# Interface edits in an antibody Fv against a Herpetosiphon response regulator receiver protein

A phenylalanine projecting from a helix was the most distinctive residue of the site on the target, a response regulator receiver protein from Herpetosiphon. Glutamates lay close to it, while a loop elsewhere in the site presented a second phenylalanine, an arginine and a histidine.

Target sequence: MRAASMAKSIMIIARTAAIPFIAEELTEHGYFPYCCDSIQLALDTVYQLNPDLILIIDHFIEGFRDPLEIYFYTRQHLNQAVPVIFVSFRHIPETLAQLDLDCFTLLEMEIAMNTIYQLLAD

Starting antibody Fv: VH: EVQLVQSGAEVKKPGSSVKVSCKASGGTSRRYLVSWVRQAPGQGLEWMGVIAALGSPANYAQKFQGRVTITADESTSTAYMELSSLRSEDTAVYYCARSPSWRRSMNVLYYWGQGTLVTVSS VL: NFMLTQPHSVSESPGKTVTISCTRSSGSIGDLLVQWYQQRPGSAPTTVIIDDSKRPSGVPDRFSGSIDSSSNSASLTISGLKTEDEADYYCQSLGDDPDDWVFGGGTKLTVL

Modelled complex:
């Protein structure tokens, strides 16, 4: 069946040294990870990639762009609201917790990964 | 039990390079981060950089950018730190430390090696 | 980046309780996940607290970590002090830049 044979894509926006492990696990679950090391690269590619989910890992800010810019871009420019998961190296700021997106700390990395699998399950 | 065993002490001349090894054994996870931290005599701990055990590109503290090279060899479970253009102020004990796994406290220096004294003198 | 400032030394008698502070110079301590390391003389550091307040396996429950927003500090509290607790203690968190790990200056604990 064609729908069952197409790998869903996940855009990962982060600069952490842990990216290879995240990408490896997602690949093991049958997903296609696409890694961006900057918000600008993500913005340049998200329309063409049309990812099924975006994972943002915070405190990897390039100094020029708000990491939430990609969240607002997807709501404005893509045909459908792409799920966004935010993992913070710090406690979750109150401003992020008030947005309609899934926020986690590093303590909750296991829950964040399981949420990805739940959101993308058919 | 996870154990980190480092290479032995070294005496080096100014301007030379040193390469310290850190071999991991034990534990059930192959997916962890390895950091290098140094401690000059009578001084505090100073972070140098981090790498995934898979041997992906390392991230370095800005102070050491350009002088330090951190690598990892997954097949031997060994990480390496090479510091070039040595000066007398590089005399220190160099530690490797690792997380238990990437899903659990990947930001934490949970297991520590025994340390490697590098003495830089004429 | 911010600094994590610790007292240079603290002392207390066996059986008593000591608290070691770790004060953030700019920004809120509540935004950080703070680790604590113990280093006995001549030995490698060991981890005693992770993620503000969690104890790794094998660390006695007399070690505890906390956050105090009013003083903008993290604290390591050691109750029932033993002579073997005499060591240097370091707090640590991630900095303002990704993978920029910040250590406090360290605190020498003397058990008299």
């Amino acid at each position: 069946m064609r729908a069952a044979s197409m790998a869903k894509s996940i855009m990962i926006i982060a600069r952490t040294a842990a990216i290879p492990f995240i990408a490896e696990e997602l690949t093991e679950h049958g997903y296609f990870p696409y890694c961006c090391d900057s918000i600008q690269l993500a913005l340049d590619t998200v329309y063409q990639l049309n990812p099924d989910l975006i994972l943002i890992i915070d405190h990897f800010i390039e100094g020029f762009r708000d990491p939430l810019e990609i969240y607002f871009y997807t709501r404005q420019h893509l045909n459908q609201a792409v799920p966004v998961i935010f993992v913070s190296f710090r406690h979750i700021p109150e401003t992020l917790a008030q947005l309609d997106l899934d926020c986690f700390t590093l303590l909750e990395m296991e829950i964040a990964m399981n949420t990805i699998y739940q959101l993308l399950a058919d | 039990e996870v154990q980190l065993v480092q290479s032995g002490a070294e005496v080096k001349k100014p301007g030379s390079s040193v390469k310290v090894s850190c071999k991991a054994s034990g534990g059930t996870s192959r997916r962890y981060l390895v950091s290098w931290v140094r401690q000059a005599p009578g001084q505090g701990l100073e972070w140098m950089g981090v790498i995934a055990a898979l041997g992906s590109p390392a991230n370095y503290a800005q102070k050491f950018q350009g002088r330090v090279t951190i690598t990892a060899d997954e097949s031997t479970s060994t990480a390496y730190m090479e510091l070039s253009s040595l000066r007398s102020e590089d005399t220190a004990v160099y530690y490797c430390a690792r997380s238990p796994s990437w899903r659990r406290s990947m930001n934490v220096l949970y297991y520590w090696g025994q340390g490697t004294l590098v003495t830089v003198s004429s | 980046n911010f600094m994590l400032t610790q007292p240079h030394s603290v002392s207390e008698s066996p059986g008593k309780t000591v608290t070691i502070s770790c004060t953030r110079s700019s920004g809120s301590i509540g935004d950080l996940l703070v680790q604590w390391y113990q280093q006995r003389p001549g030995s490698a550091p060991t981890t005693v607290i992770i993620d503000d307040s969690k104890r790794p396996s094998g660390v006695p429950d007399r070690f505890s970590g906390s956050i105090d927003s009013s003083s903008n500090s993290a604290s390591l509290t050691i109750s029932g002090l033993k002579t073997e607790d005499e060591a240097d203690y370091y707090c640590q968190s991630l900095g303002d830049d990704p993978d920029d790990w910040v250590f406090g200056g360290g605190t020498k604990l003397t058990v008299l």

Nothing was tested at the bench; all structures and effects on binding were computed. Binder residues carry H: for the heavy chain or L: for the light chain, and target residues have no prefix. Numbering is sequential along each chain and follows no antibody scheme.

In the starting model, the heavy chain gathered around F21 and reached E24, E25 and E28, while the light chain met F89, R90 and H91. Each trial was built on and compared with the parent, the best design at that point.

## 1. H:W102K

With H:W102K in place, predicted binding fell sharply. In the parent, this CDR-H3 tryptophan lay against F21, I22, E25, M109 and M113, a mostly nonpolar patch formed by helices. The variant could not be placed reliably on the target. A flexible, charged lysine was probably a poor substitute for a broad ring on this surface, even with E25 nearby. The edit was dropped.

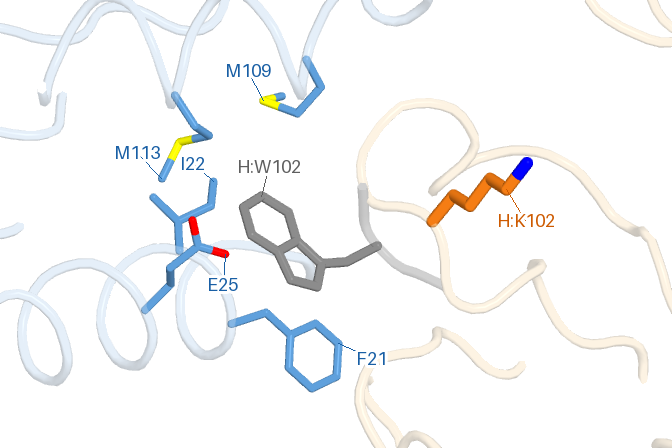
H:W102K laid onto the parent's pose near F21, I22, E25, M109 and M113, with the old side chain gray, the new one orange and target residues blue. Dashes in these pictures mark polar contacts in a single prediction; the text counts only contacts that most of the models share.

## 2. H:A52M + L:L32Y

The binder was modified through H:A52M + L:L32Y, and its computed affinity dropped steeply. H:A52 in CDR-H2 had rested against F21, and L:L32 in CDR-L1 had made a backbone hydrogen bond to H91. No dependable complex emerged for the variant. Either larger side chain may have crowded the interface, but their effects could not be separated. Neither was kept.

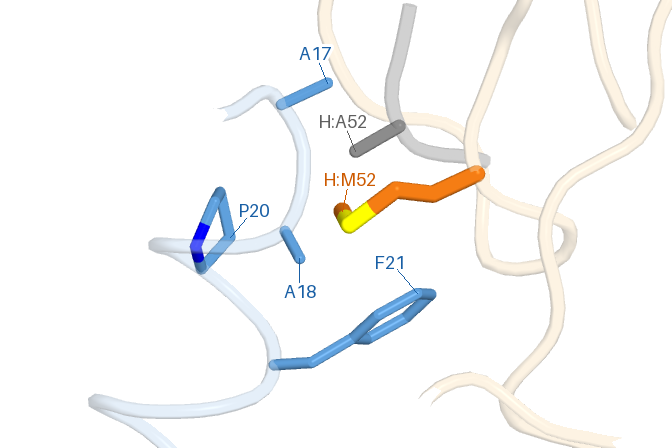
H:A52M with target residues A17, A18, P20 and F21.

## 3. H:A52V + H:A53V

The H:A52V + H:A53V variant was predicted to bind far less strongly than the parent. Of these adjacent CDR-H2 alanines, H:A52 had contacted F21 and H:A53 had only grazed it. The variant's position was too uncertain to assign contacts. Together with trial 2, this suggested little spare room beside F21, although H:A52 was not edited alone in either case. The parent was retained.

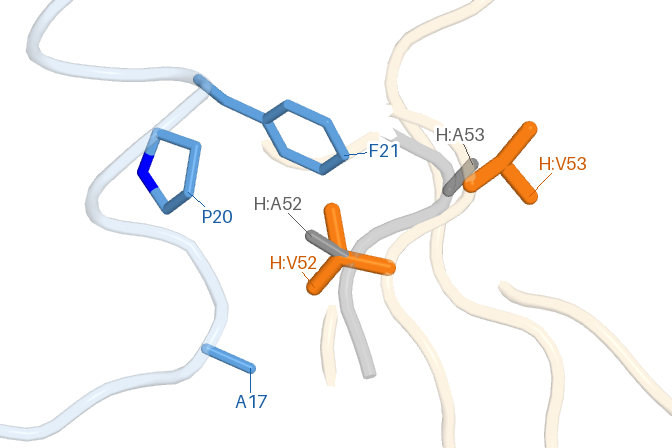
H:A52V + H:A53V with target residues A17, P20 and F21.

## 4. H:R31Y + H:L54M

Edited by H:R31Y + H:L54M, the binder was expected to bind about as strongly as before. In CDR-H1, H:Y31 preserved the arginine's packing against F21 but gave up its salt bridges to E24 and E28. In CDR-H2, H:M54 touched P20 and F21 as leucine had. Elsewhere, H:W102 lost contact with E25. The salt bridges thus seemed dispensable, unless the new side chains made up for their loss. The edits were not carried forward.

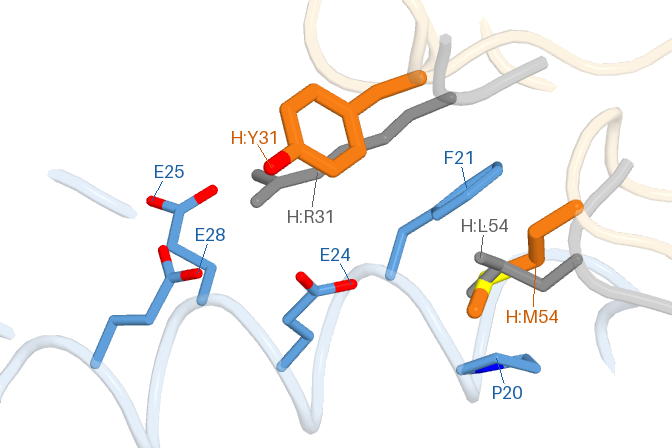
H:R31Y + H:L54M with target residues P20, F21, E24, E25 and E28.

## 5. H:W102R

With H:W102R in place, modelled binding fell far below the parent's. The edit removed the ring that had spanned the patch from F21 to M113, and no trustworthy binding arrangement was found. Arginine has a flat end group but is charged like lysine, so the two results suggested that this patch needed a nonpolar partner. The parent stood.

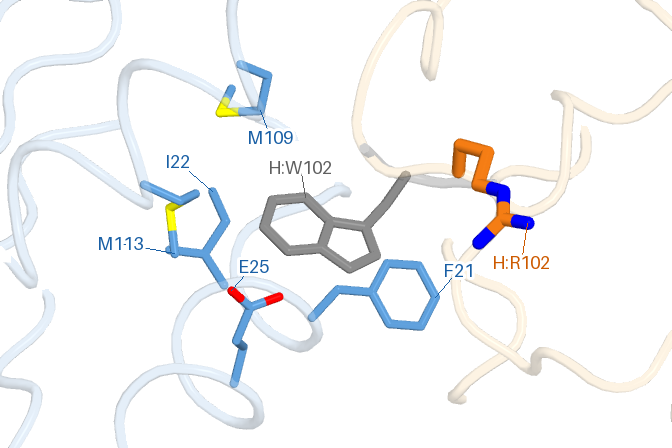
H:W102R laid onto the parent's pose near F21, I22, E25, M109 and M113.

## 6. H:L54I + H:W102F

The binder was altered through H:L54I + H:W102F, and its predicted affinity rose. H:I54 stayed against F21 but no longer reached P20. H:F102 kept the tryptophan's contacts with F21, I22, M109 and M113 while leaving E25. A smaller, wholly nonpolar ring may have fitted the patch better, or the branched isoleucine may have sat better on F21; neither edit was tested alone. Both passed into the new parent.

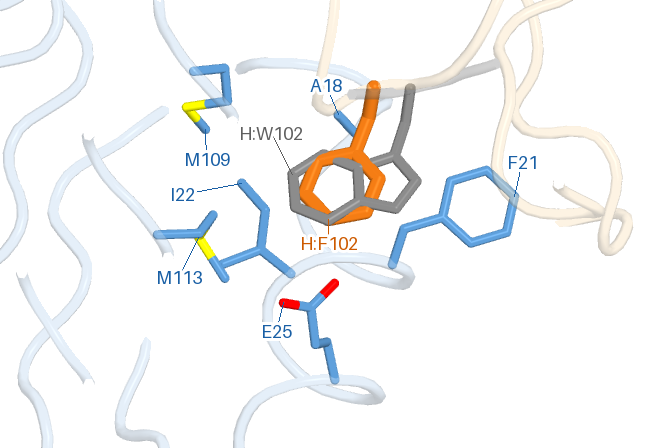
H:W102F with target residues A18, F21, I22, E25, M109 and M113.

## 7. H:R103M

The H:R103M variant was computed to bind about as strongly as the parent. There, H:R103 in CDR-H3 had formed a salt bridge with E25, a hydrogen bond to N114, and both packing and a backbone hydrogen bond with E110. Methionine kept the backbone bond and lay against E25, E110 and M113. The salt bridge from H:R30 to E24 disappeared, as did packing of H:R31 on E25 and H:F102 on M109. The methionine's packing may have offset these losses. The edit was not adopted.

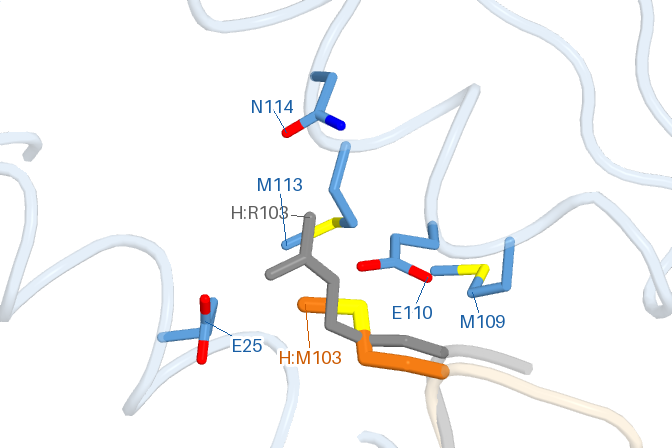
H:R103M with target residues E25, M109, E110, M113 and N114.

## 8. L:P98V

Edited by L:P98V, the binder was expected to hold the target more strongly. The parent's CDR-L3 proline had contacted F89; valine touched both F89 and T16, while H:F102 lost contact with M113. The gain need not have come from the added contact, since replacing proline also frees the backbone and may have let the loop settle more comfortably. This variant became the parent.

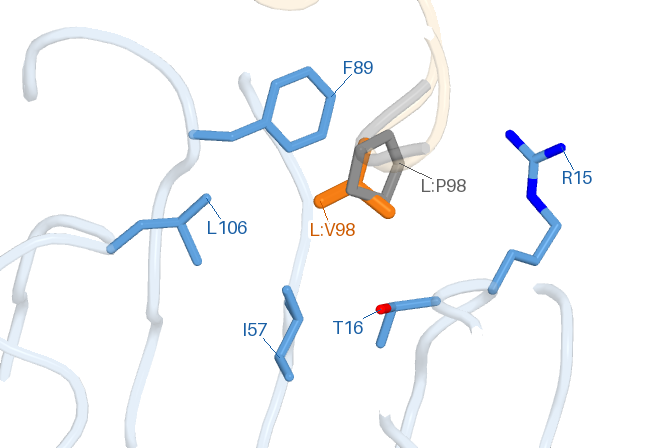
L:P98V with target residues R15, T16, I57, F89 and L106.

## 9. H:L33F + L:D96Y

With H:L33F + L:D96Y in place, predicted binding declined severely. In CDR-H1, H:F33 retained contact with A17 and A18 and added F21. In CDR-L3, L:Y96 forfeited the aspartate's salt bridge to R90 and only brushed H59, F60, I61 and F89.

H:I54 gained contact with P20 and L:L33 with L107, but L:D31 lost its backbone hydrogen bond with H91, L:L32 left R90, and H:N107 left L106. A loosened hold on R90 and H91 was a plausible cause, though the bulkier H:F33 could also have contributed. Both edits were discarded.

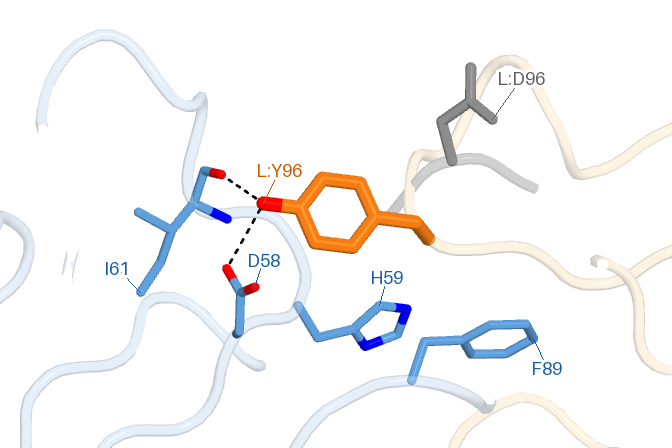
L:D96Y, with the parent laid onto the variant's pose, near D58, H59, I61 and F89.

## 10. H:R104V

The binder was modified through H:R104V, and its modelled affinity increased. This CDR-H3 arginine had made a salt bridge with E110, which valine scarcely reached, and H:R103 also stopped packing against E25. The contacts did not explain the improvement. A compact, branched residue might have steadied the loop or eased repulsion from the neighbouring arginine. The edit was carried forward.

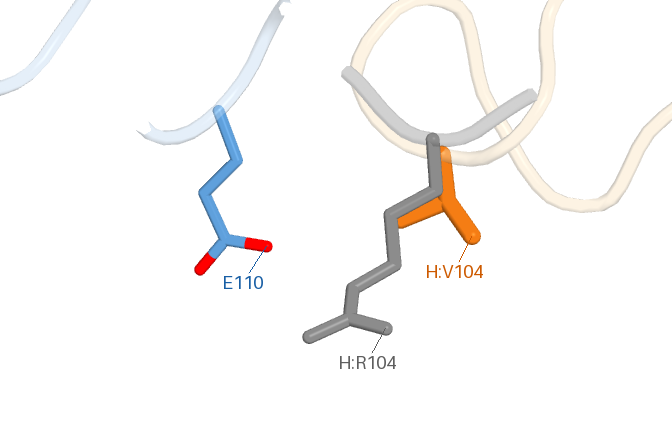
H:R104V with target residue E110.

## 11. L:V98F

The L:V98F variant was predicted to bind less strongly than the parent. Phenylalanine remained on F89 but left T16 and extended to R15, I57 and D58, while L:L33 shifted from F89 to T105. The ring touched more of the target, yet probably fitted less well, with its bulk placed beside charged residues. Valine was retained.

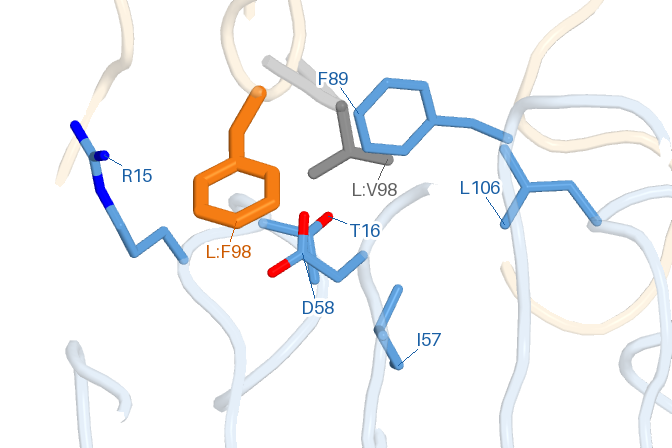
L:V98F with target residues R15, T16, I57, D58, F89 and L106.

## 12. H:S105D

Edited by H:S105D, the binder was expected to bind roughly as well as before. The CDR-H3 serine had only skimmed L107, whereas aspartate lay against it. H:N107 also reached L107 as L:K54 left it, and L:L33 gained contact with T105. H:R103 regained packing on E25 but lost its E110 salt bridge and M113 contact. These exchanges appeared to cancel, and the parent was unchanged.

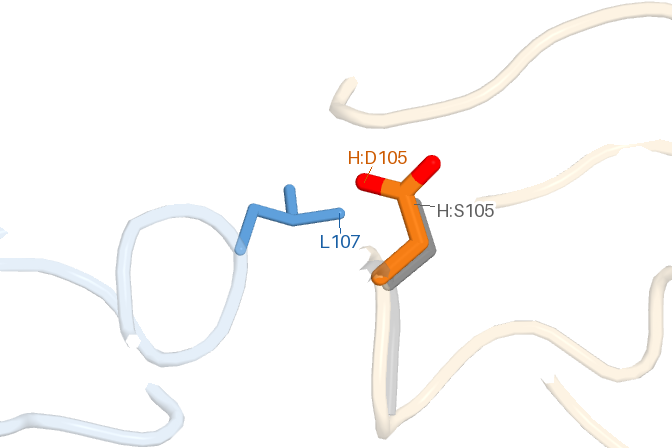
H:S105D with target residue L107.

## 13. L:V98A

With L:V98A in place, computed binding stayed about level. Alanine kept the F89 contact and lost T16, and L:L33 again moved from F89 to T105. Because the same losses had accompanied phenylalanine, bulk was the likelier cause of the decline in trial 11. Likewise, the gain in trial 8 probably owed more to replacing proline than to reaching T16. The parent kept its valine.

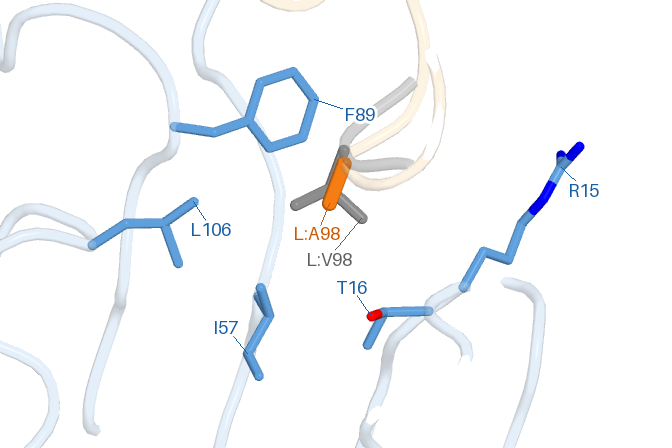
L:V98A with target residues R15, T16, I57, F89 and L106.

## 14. L:L32D

The binder was changed through L:L32D, and its predicted affinity fell by a wide margin. The CDR-L1 leucine had lain along R90 and made a backbone hydrogen bond to H91. Aspartate replaced both interactions with a salt bridge to R90. Its neighbour L:L33 lost contact with F89 and R90, and H:R103 lost its salt bridge to E110. The new charge pair apparently could not repay the lost packing and backbone bonding, perhaps partly because stripping water from aspartate is costly. The edit was dropped.

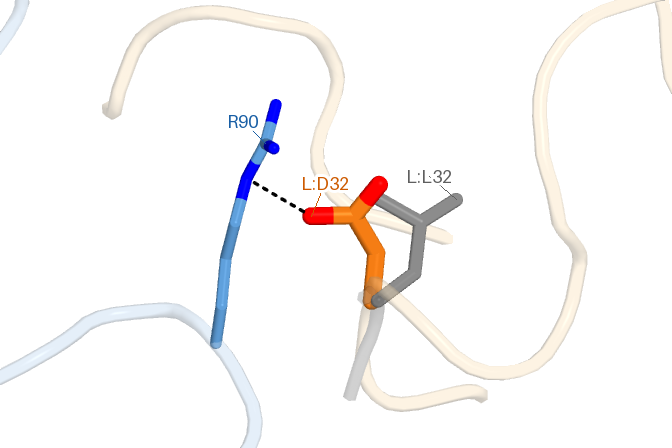
L:L32D with target residue R90.

## The best design and what the predictions favored

The highest-ranked design, from trial 10, carried H:L54I + H:W102F + H:R104V + L:P98V and was predicted to bind far more strongly than the starting Fv.

Final sequence: VH: EVQLVQSGAEVKKPGSSVKVSCKASGGTSRRYLVSWVRQAPGQGLEWMGVIAAIGSPANYAQKFQGRVTITADESTSTAYMELSSLRSEDTAVYYCARSPSFRVSMNVLYYWGQGTLVTVSS VL: NFMLTQPHSVSESPGKTVTISCTRSSGSIGDLLVQWYQQRPGSAPTTVIIDDSKRPSGVPDRFSGSIDSSSNSASLTISGLKTEDEADYYCQSLGDDVDDWVFGGGTKLTVL

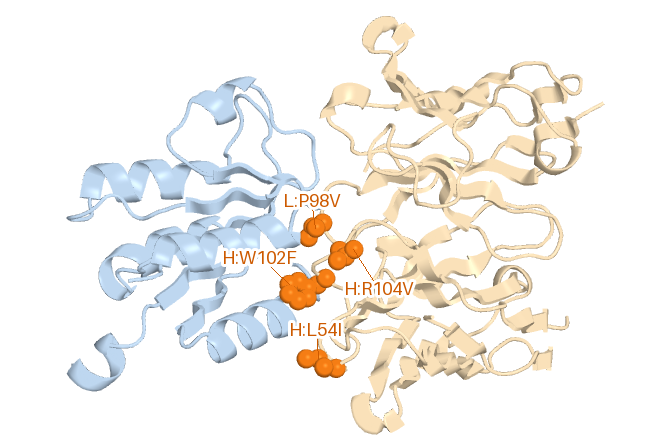
The whole final complex, with the target pale blue, the binder pale orange and side chains that differ from the start as orange spheres.

On the heavy chain, the predictions favored a close nonpolar fit around F21: an aromatic ring at H:102, aliphatic side chains at H:33 and H:54, and probably small residues at H:52 and H:53. Only H:102 among these was edited alone, and positive charge there was strongly disfavored. Salt bridges to the target's glutamates seemed less important, since H:R31 and H:R103 were replaced with little predicted change and valine outranked arginine at H:104.

On the light chain, the predictions favored preserving the hold on F89, R90 and H91, with leucine at L:32 and L:33, backbone hydrogen bonds to H91, and probably aspartate at L:96 opposite R90. L:98 was best served by a small nonpolar residue such as valine or alanine. The computed results argued against proline or a bulky ring there, and against trading the packing at L:32 for a salt bridge.